The target is a PilZ domain-containing protein from Geobacteraceae: MQEKRSFSRVGFRVSALVQSEDVVLKGEVRDLSLHGLYLETDQQIPIGAPVEVTIYLTDTEDPVVINVSGSVARSMPGGIGCIFEKMDVESFAHLRSVISYQGGDESKVMAEFAAFAAAKSHHV

The starting binder is a nanobody (VHH): QLQLVESGGGLVQAGGSLRLSCTASGSASTMGWFRQGPGKEREFVAVIDVSSGNTYYVDSVKGRFTISRDNAKNTLYLQMNSLKSEDTAVYYCAAIEPGDLYFKYWGKGTRVTVSS

Residues are numbered sequentially along each chain, not by an antibody convention. Nothing here has been measured: structures and outcomes alike are computed predictions.

The site combines a strand and adjoining loop of the target, F84 to M87, with a helical surface bearing F92, M110, F113 and several alanines. The binder's third hypervariable loop, CDR3, runs along the strand and reaches onto the helices. Beside it, framework residues F34 and F44 of the binder rest against the alanine-rich stretch around target A114.

The L101R/Y102W variant is compared with the starting design, and its predicted binding is far worse. Binder L101 ordinarily nestles among target F84, M87, F92 and F113, while Y102 hydrogen bonds to the backbone of target F84. The variant has no reliable binding geometry. A charge in such oily surroundings is a plausible cause, as is the bulkier indole, but the two effects cannot be separated. The starting sequence remains the working design.

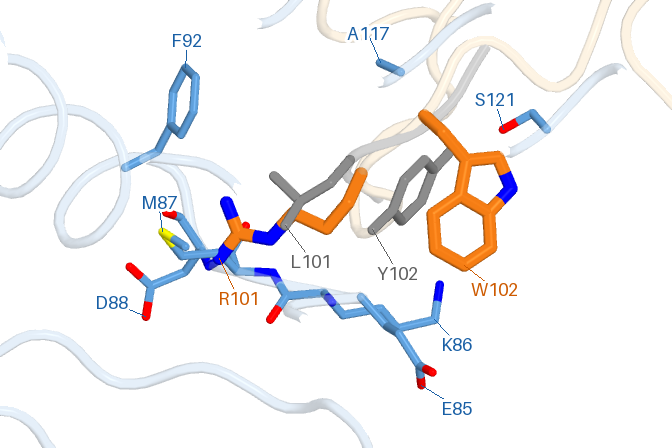
L101R/Y102W is laid onto the earlier pose near target E85, M87, F92 and A117, with old side chains gray, new ones orange and target residues blue. Throughout, dashed lines are the polar contacts of just the one model drawn; a bond that most other predictions lack is treated as absent in the text.

S52D merits a look because it is predicted to improve binding. Serine at this CDR2 position has no lasting contact with the target, whereas aspartate forms a salt bridge with target R96. The gain probably comes from giving an idle position a charge complementary to its neighbour across the interface. S52D joins the working design.

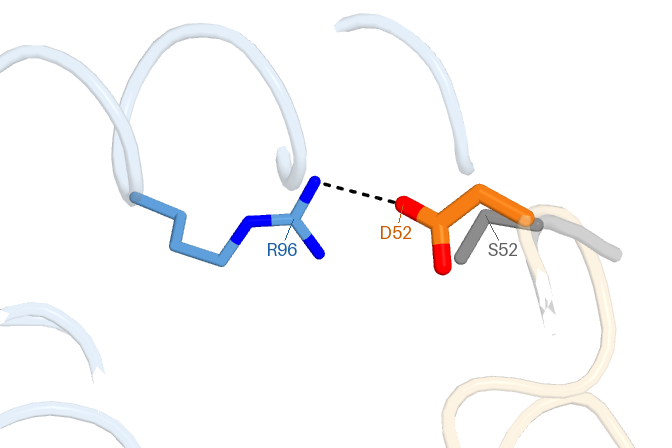
S52D is shown with target R96.

The Y56V variant is expected to engage the target far less strongly than the working design does. Binder Y56, just beyond CDR2, hydrogen bonds to target E106 and lies against both E106 and M110. With valine, the binder cannot be placed with confidence. The short, branched side chain has no hydroxyl and presumably cannot cover the same surface, and tyrosine stays.

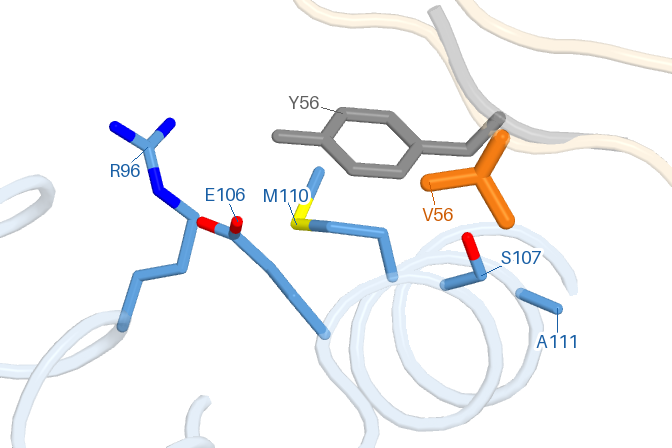
Y56V is superimposed on the earlier pose beside target E106, S107 and M110.

Set against the working design, the D100G variant is computed to bind far worse. The mutation removes the CDR3 carboxylate that pairs with target K86, and no dependable complex emerges. Glycine also frees the backbone, so the cost could lie in loop shape as well as in lost charge. Aspartate is kept.

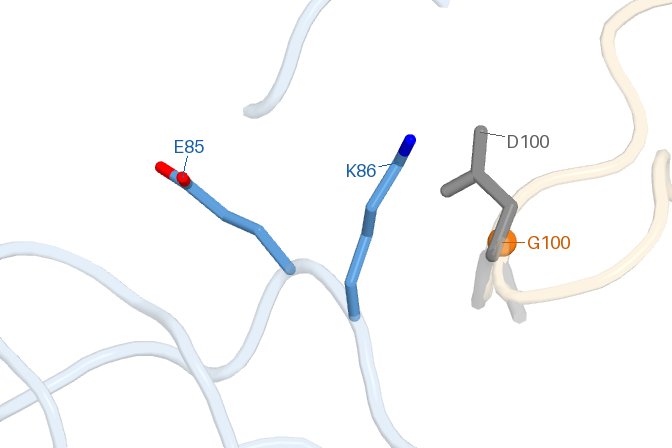
D100G appears alongside target E85 and K86.

D52E/K104N deserves attention because it strengthens predicted binding. The longer acid at binder position 52 preserves the salt bridge to target R96. In CDR3, K104 had held a positive charge close to target K86; asparagine removes that charge and hydrogen bonds to the backbone of target H122. Relief of repulsion is a reasonable explanation, although neither mutation is tested alone. Both are carried forward.

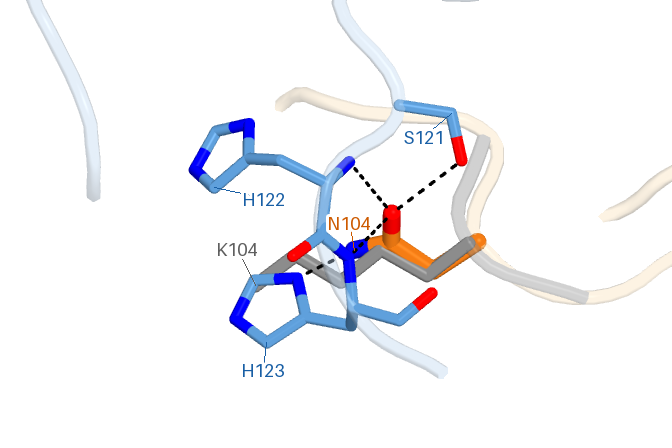
K104N is shown near target S121, H122 and H123.

The I96N variant is modelled as holding the target much more weakly than the working design does. Binder I96, early in CDR3, sits against the ring of target F113, and with asparagine no trustworthy arrangement is found. The two side chains are broadly similar in size, which suggests that the difficulty is a polar amide facing a nonpolar surface. Isoleucine is retained.

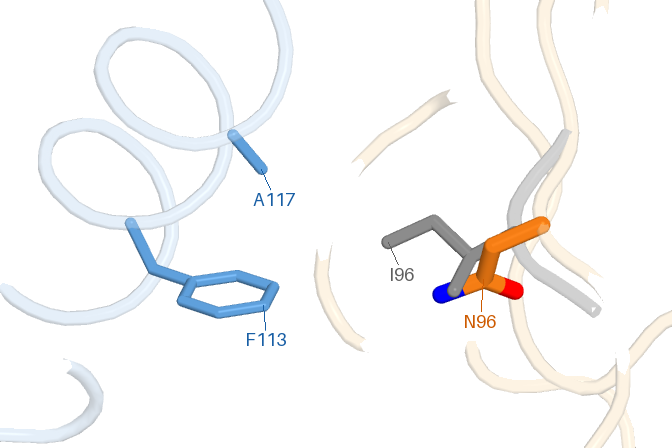
I96N is laid onto the earlier pose next to target F113 and A117.

When the G99I variant is weighed against the working design, its predicted binding is far poorer. Binder G99 makes a backbone hydrogen bond with the backbone of target M87, while the variant finds no well-defined placement. Glycine permits close approaches and backbone angles that a β-branched residue resists, and this part of CDR3 may need either. Glycine stays.

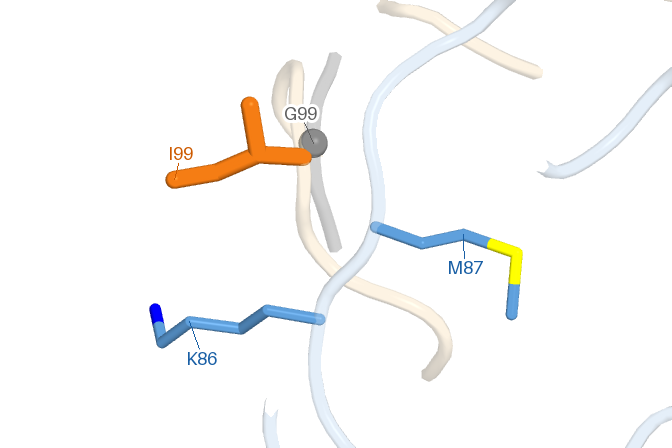
G99I is drawn with target K86 and M87.

Y102H/N104T is worth examining because it severely impairs predicted binding. Binder Y102 bonds to the target's F84 backbone and lies against E85, F116, A117, K120 and H122; histidine keeps only the K120 contact. Threonine at binder position 104 gives up the bond to target H122 and merely grazes H123. More contact is lost at position 102, but the pair does not apportion the cost. Neither mutation is kept.

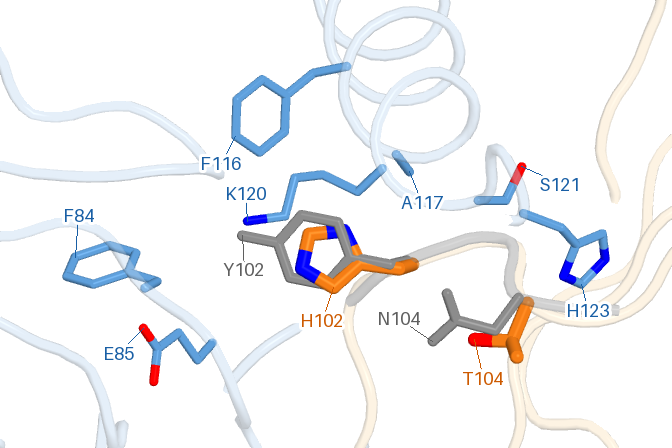
Y102H/N104T is shown among target F84, F116, K120 and H123.

The N104D variant is predicted to engage the target about as strongly as the working design does. Aspartate loses the hydrogen bond to the backbone of target H122 and finds no stable replacement. That bond therefore seems to contribute little, consistent with the idea that simply being rid of lysine matters more here. The working design keeps N104.

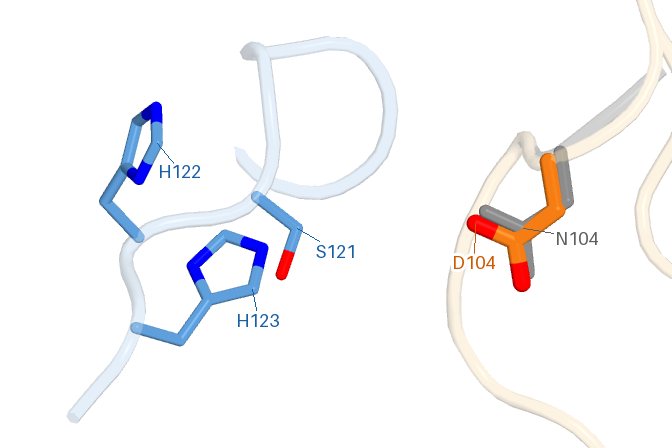
N104D appears beside target S121, H122 and H123.

The D100M variant, assessed against the working design, has far worse computed binding. By this stage binder D100 only brushes target E85, K86 and M87, yet methionine leaves the complex without a credible geometry. Such faint contacts do not explain the loss. Aspartate may help to shape the loop, and it remains in place.

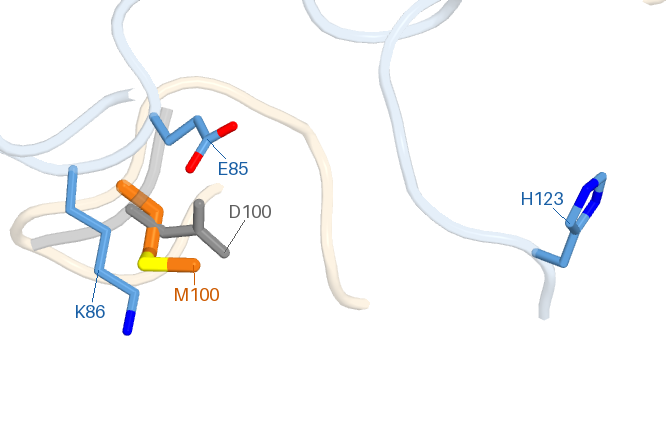
D100M is shown with target E85, K86 and H123.

D49Y/Y102H merits attention because it sharply weakens modelled binding. Binder D49, in CDR2, only skims target R96, and tyrosine there gains contact with target F92 and M110. Histidine at binder position 102 again retains only target K120, and binder I96 loses its hold on target F113. The recurring losses cast suspicion on histidine, although the new tyrosine could also disturb the fit. Both mutations are set aside.

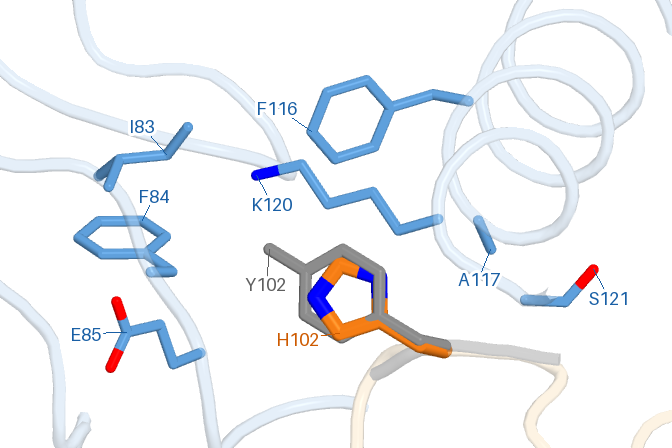
Y102H is drawn among target F84, E85, F116, A117 and K120.

The T30F variant is expected to bind the target more strongly than the working design does. Threonine at this CDR1 position makes no persistent contact, but phenylalanine reaches target F92 and M110. An aromatic ring suits both a neighbouring phenyl group and a pliable methionine, so burial of extra nonpolar surface is the likely benefit. T30F enters the working design.

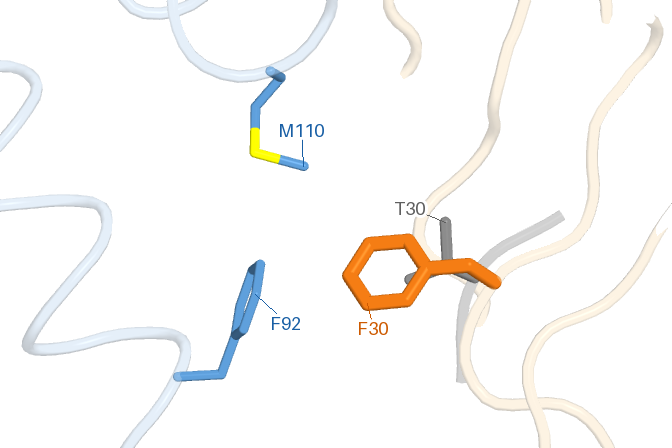
T30F is shown with target F92 and M110.

The Y56S variant is compared with the working design, and its binding is predicted to be worse. Serine still touches target S107 and M110 and hydrogen bonds to both the side chain and backbone of S107. It loses target E106, which bonds to binder N54 instead. The new polar contacts apparently cannot make up for the broad face of the ring, and Y56 is retained.

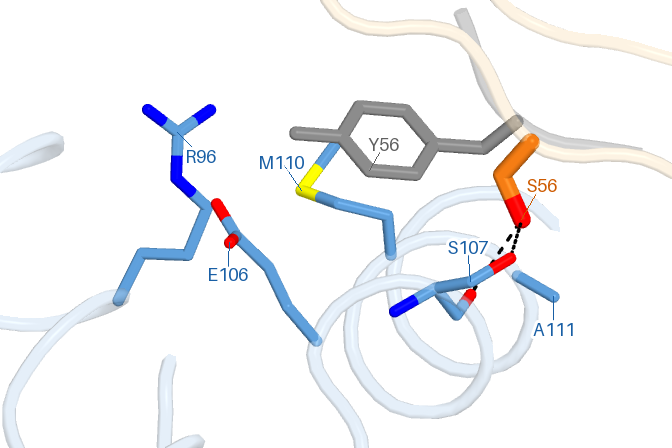
Y56S appears near target E106, S107 and M110.

D100I is of interest because it greatly reduces predicted binding. Aspartate is only in glancing contact with target E85 and K86, whereas isoleucine settles against K86. Nearby, however, binder Y102 loses its bond to the target's F84 backbone and its contact with F116. Taken with the glycine and methionine results, this suggests that D100 helps hold CDR3 in a shape that positions its neighbours. Aspartate stays.

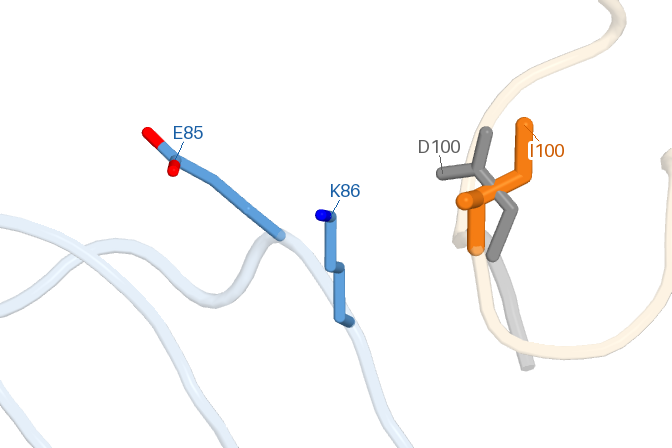
D100I is drawn beside target E85 and K86.

The F30L/Y56K variant is computed to engage the target far less strongly than the working design does. It removes the binder ring that meets target F92 and M110 along with the one that meets target E106, S107 and M110, and no convincing complex results. Lysine could in principle pair with target E106, but uncovering the methionine may outweigh any such attraction. The individual effects are unresolved, and both rings are kept.

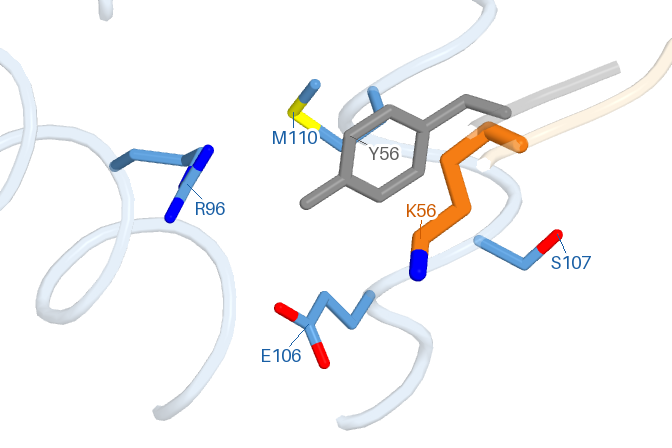
Y56K is shown with target R96, E106, S107 and M110.

Judged against the working design, the L101F variant has far worse predicted binding. Binder L101 fits between the target's F84 to M87 segment and the rings of F92 and F113, with its backbone bonded to that of target E85. Phenylalanine preserves the nonpolar character, yet the binder's placement becomes uncertain. The pocket appears to select for size and shape as well, and leucine is retained.

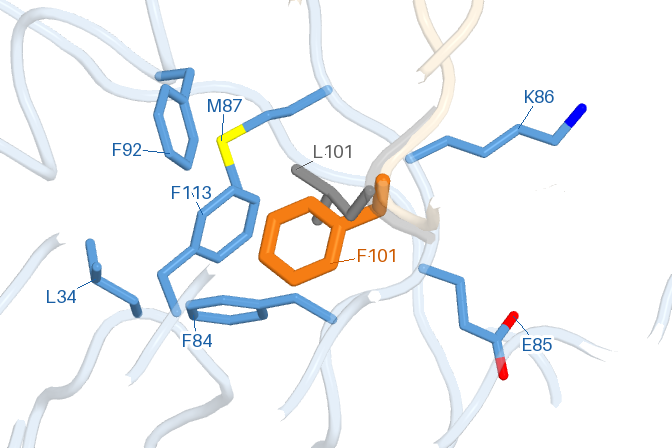
L101F is drawn among target L34, F84, M87, F92 and F113.

Y56V is worth a look in the present background because it lowers predicted binding. Valine rests on target M110 and A111 but lacks the bond to E106, while binder Y105 and W106 pick up contacts with target V124 and H123, respectively. The penalty is milder than before, perhaps because the intervening mutations help steady the complex. The working design keeps tyrosine.

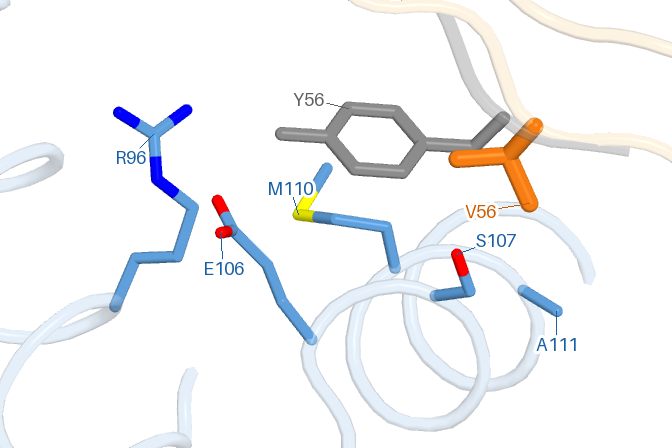
Y56V appears with target E106, M110 and A111.

The Y102N variant is predicted to hold the target less strongly than the working design does. Asparagine loses the bond to the target's F84 backbone and the contact with F116, and only skirts E85, A117 and K120. Elsewhere, binder W106 gains a hydrogen bond to target S121. Tyrosine seems suited to bridging strand and helix in a way that shorter side chains are not, and it stays.

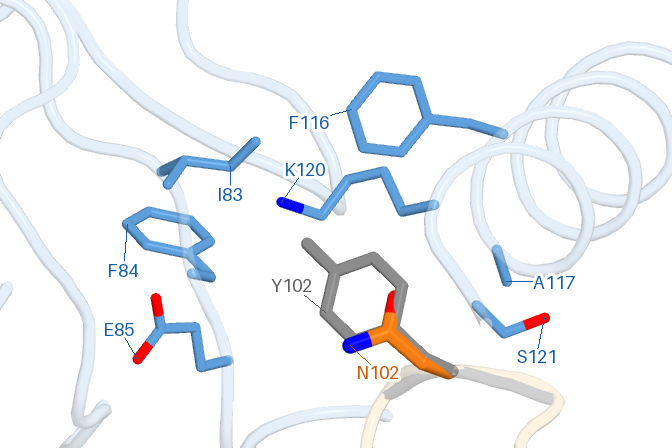
Y102N is shown near target F84, E85, F116, A117 and K120.

The best design of the series carries T30F/S52E/K104N and is predicted to bind far better than the start, with a confidently modelled interface. Its sequence is: QLQLVESGGGLVQAGGSLRLSCTASGSASFMGWFRQGPGKEREFVAVIDVSEGNTYYVDSVKGRFTISRDNAKNTLYLQMNSLKSEDTAVYYCAAIEPGDLYFNYWGKGTRVTVSS

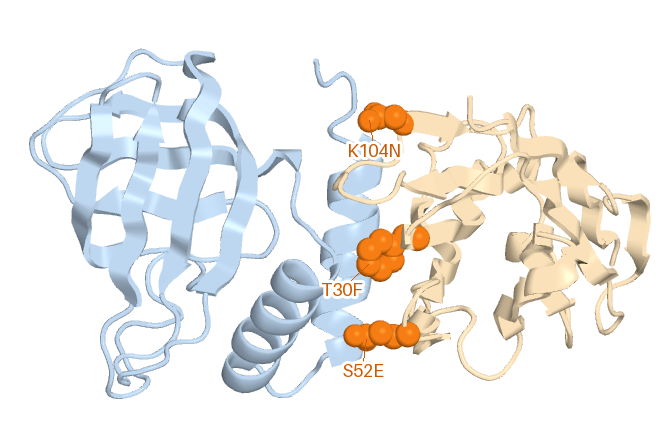
The whole final complex is shown with the target pale blue, the binder pale orange and the side chains that differ from the start as orange spheres.

The predictions favor a binder whose CDR3 fits closely between the target's strand and helices. That fit rests on nonpolar I96 against target F113, glycine at 99 beside target M87, leucine at 101 in the hydrophobic pocket, and tyrosine at 102 reaching the backbone of target F84. Aspartate is preferred at binder position 100 even when its direct contacts are faint. Binder F34, F44, F103 and W106 cover the target's helical alanines, though no variant tests them.

Around this core, the predictions favor aromatic rings at binder positions 30 and 56 against target M110, with the tyrosine at 56 also bonding to target E106. They favor an acid at binder position 52 opposite target R96, and accept asparagine or aspartate at 104, where lysine would sit near target K86. The changes to avoid are shortening the tyrosines at 56 and 102, making 96 polar, adding bulk at 99 or 101, and replacing D100. A new hydrogen bond or an added contact is not expected to help when it comes at the expense of this fit.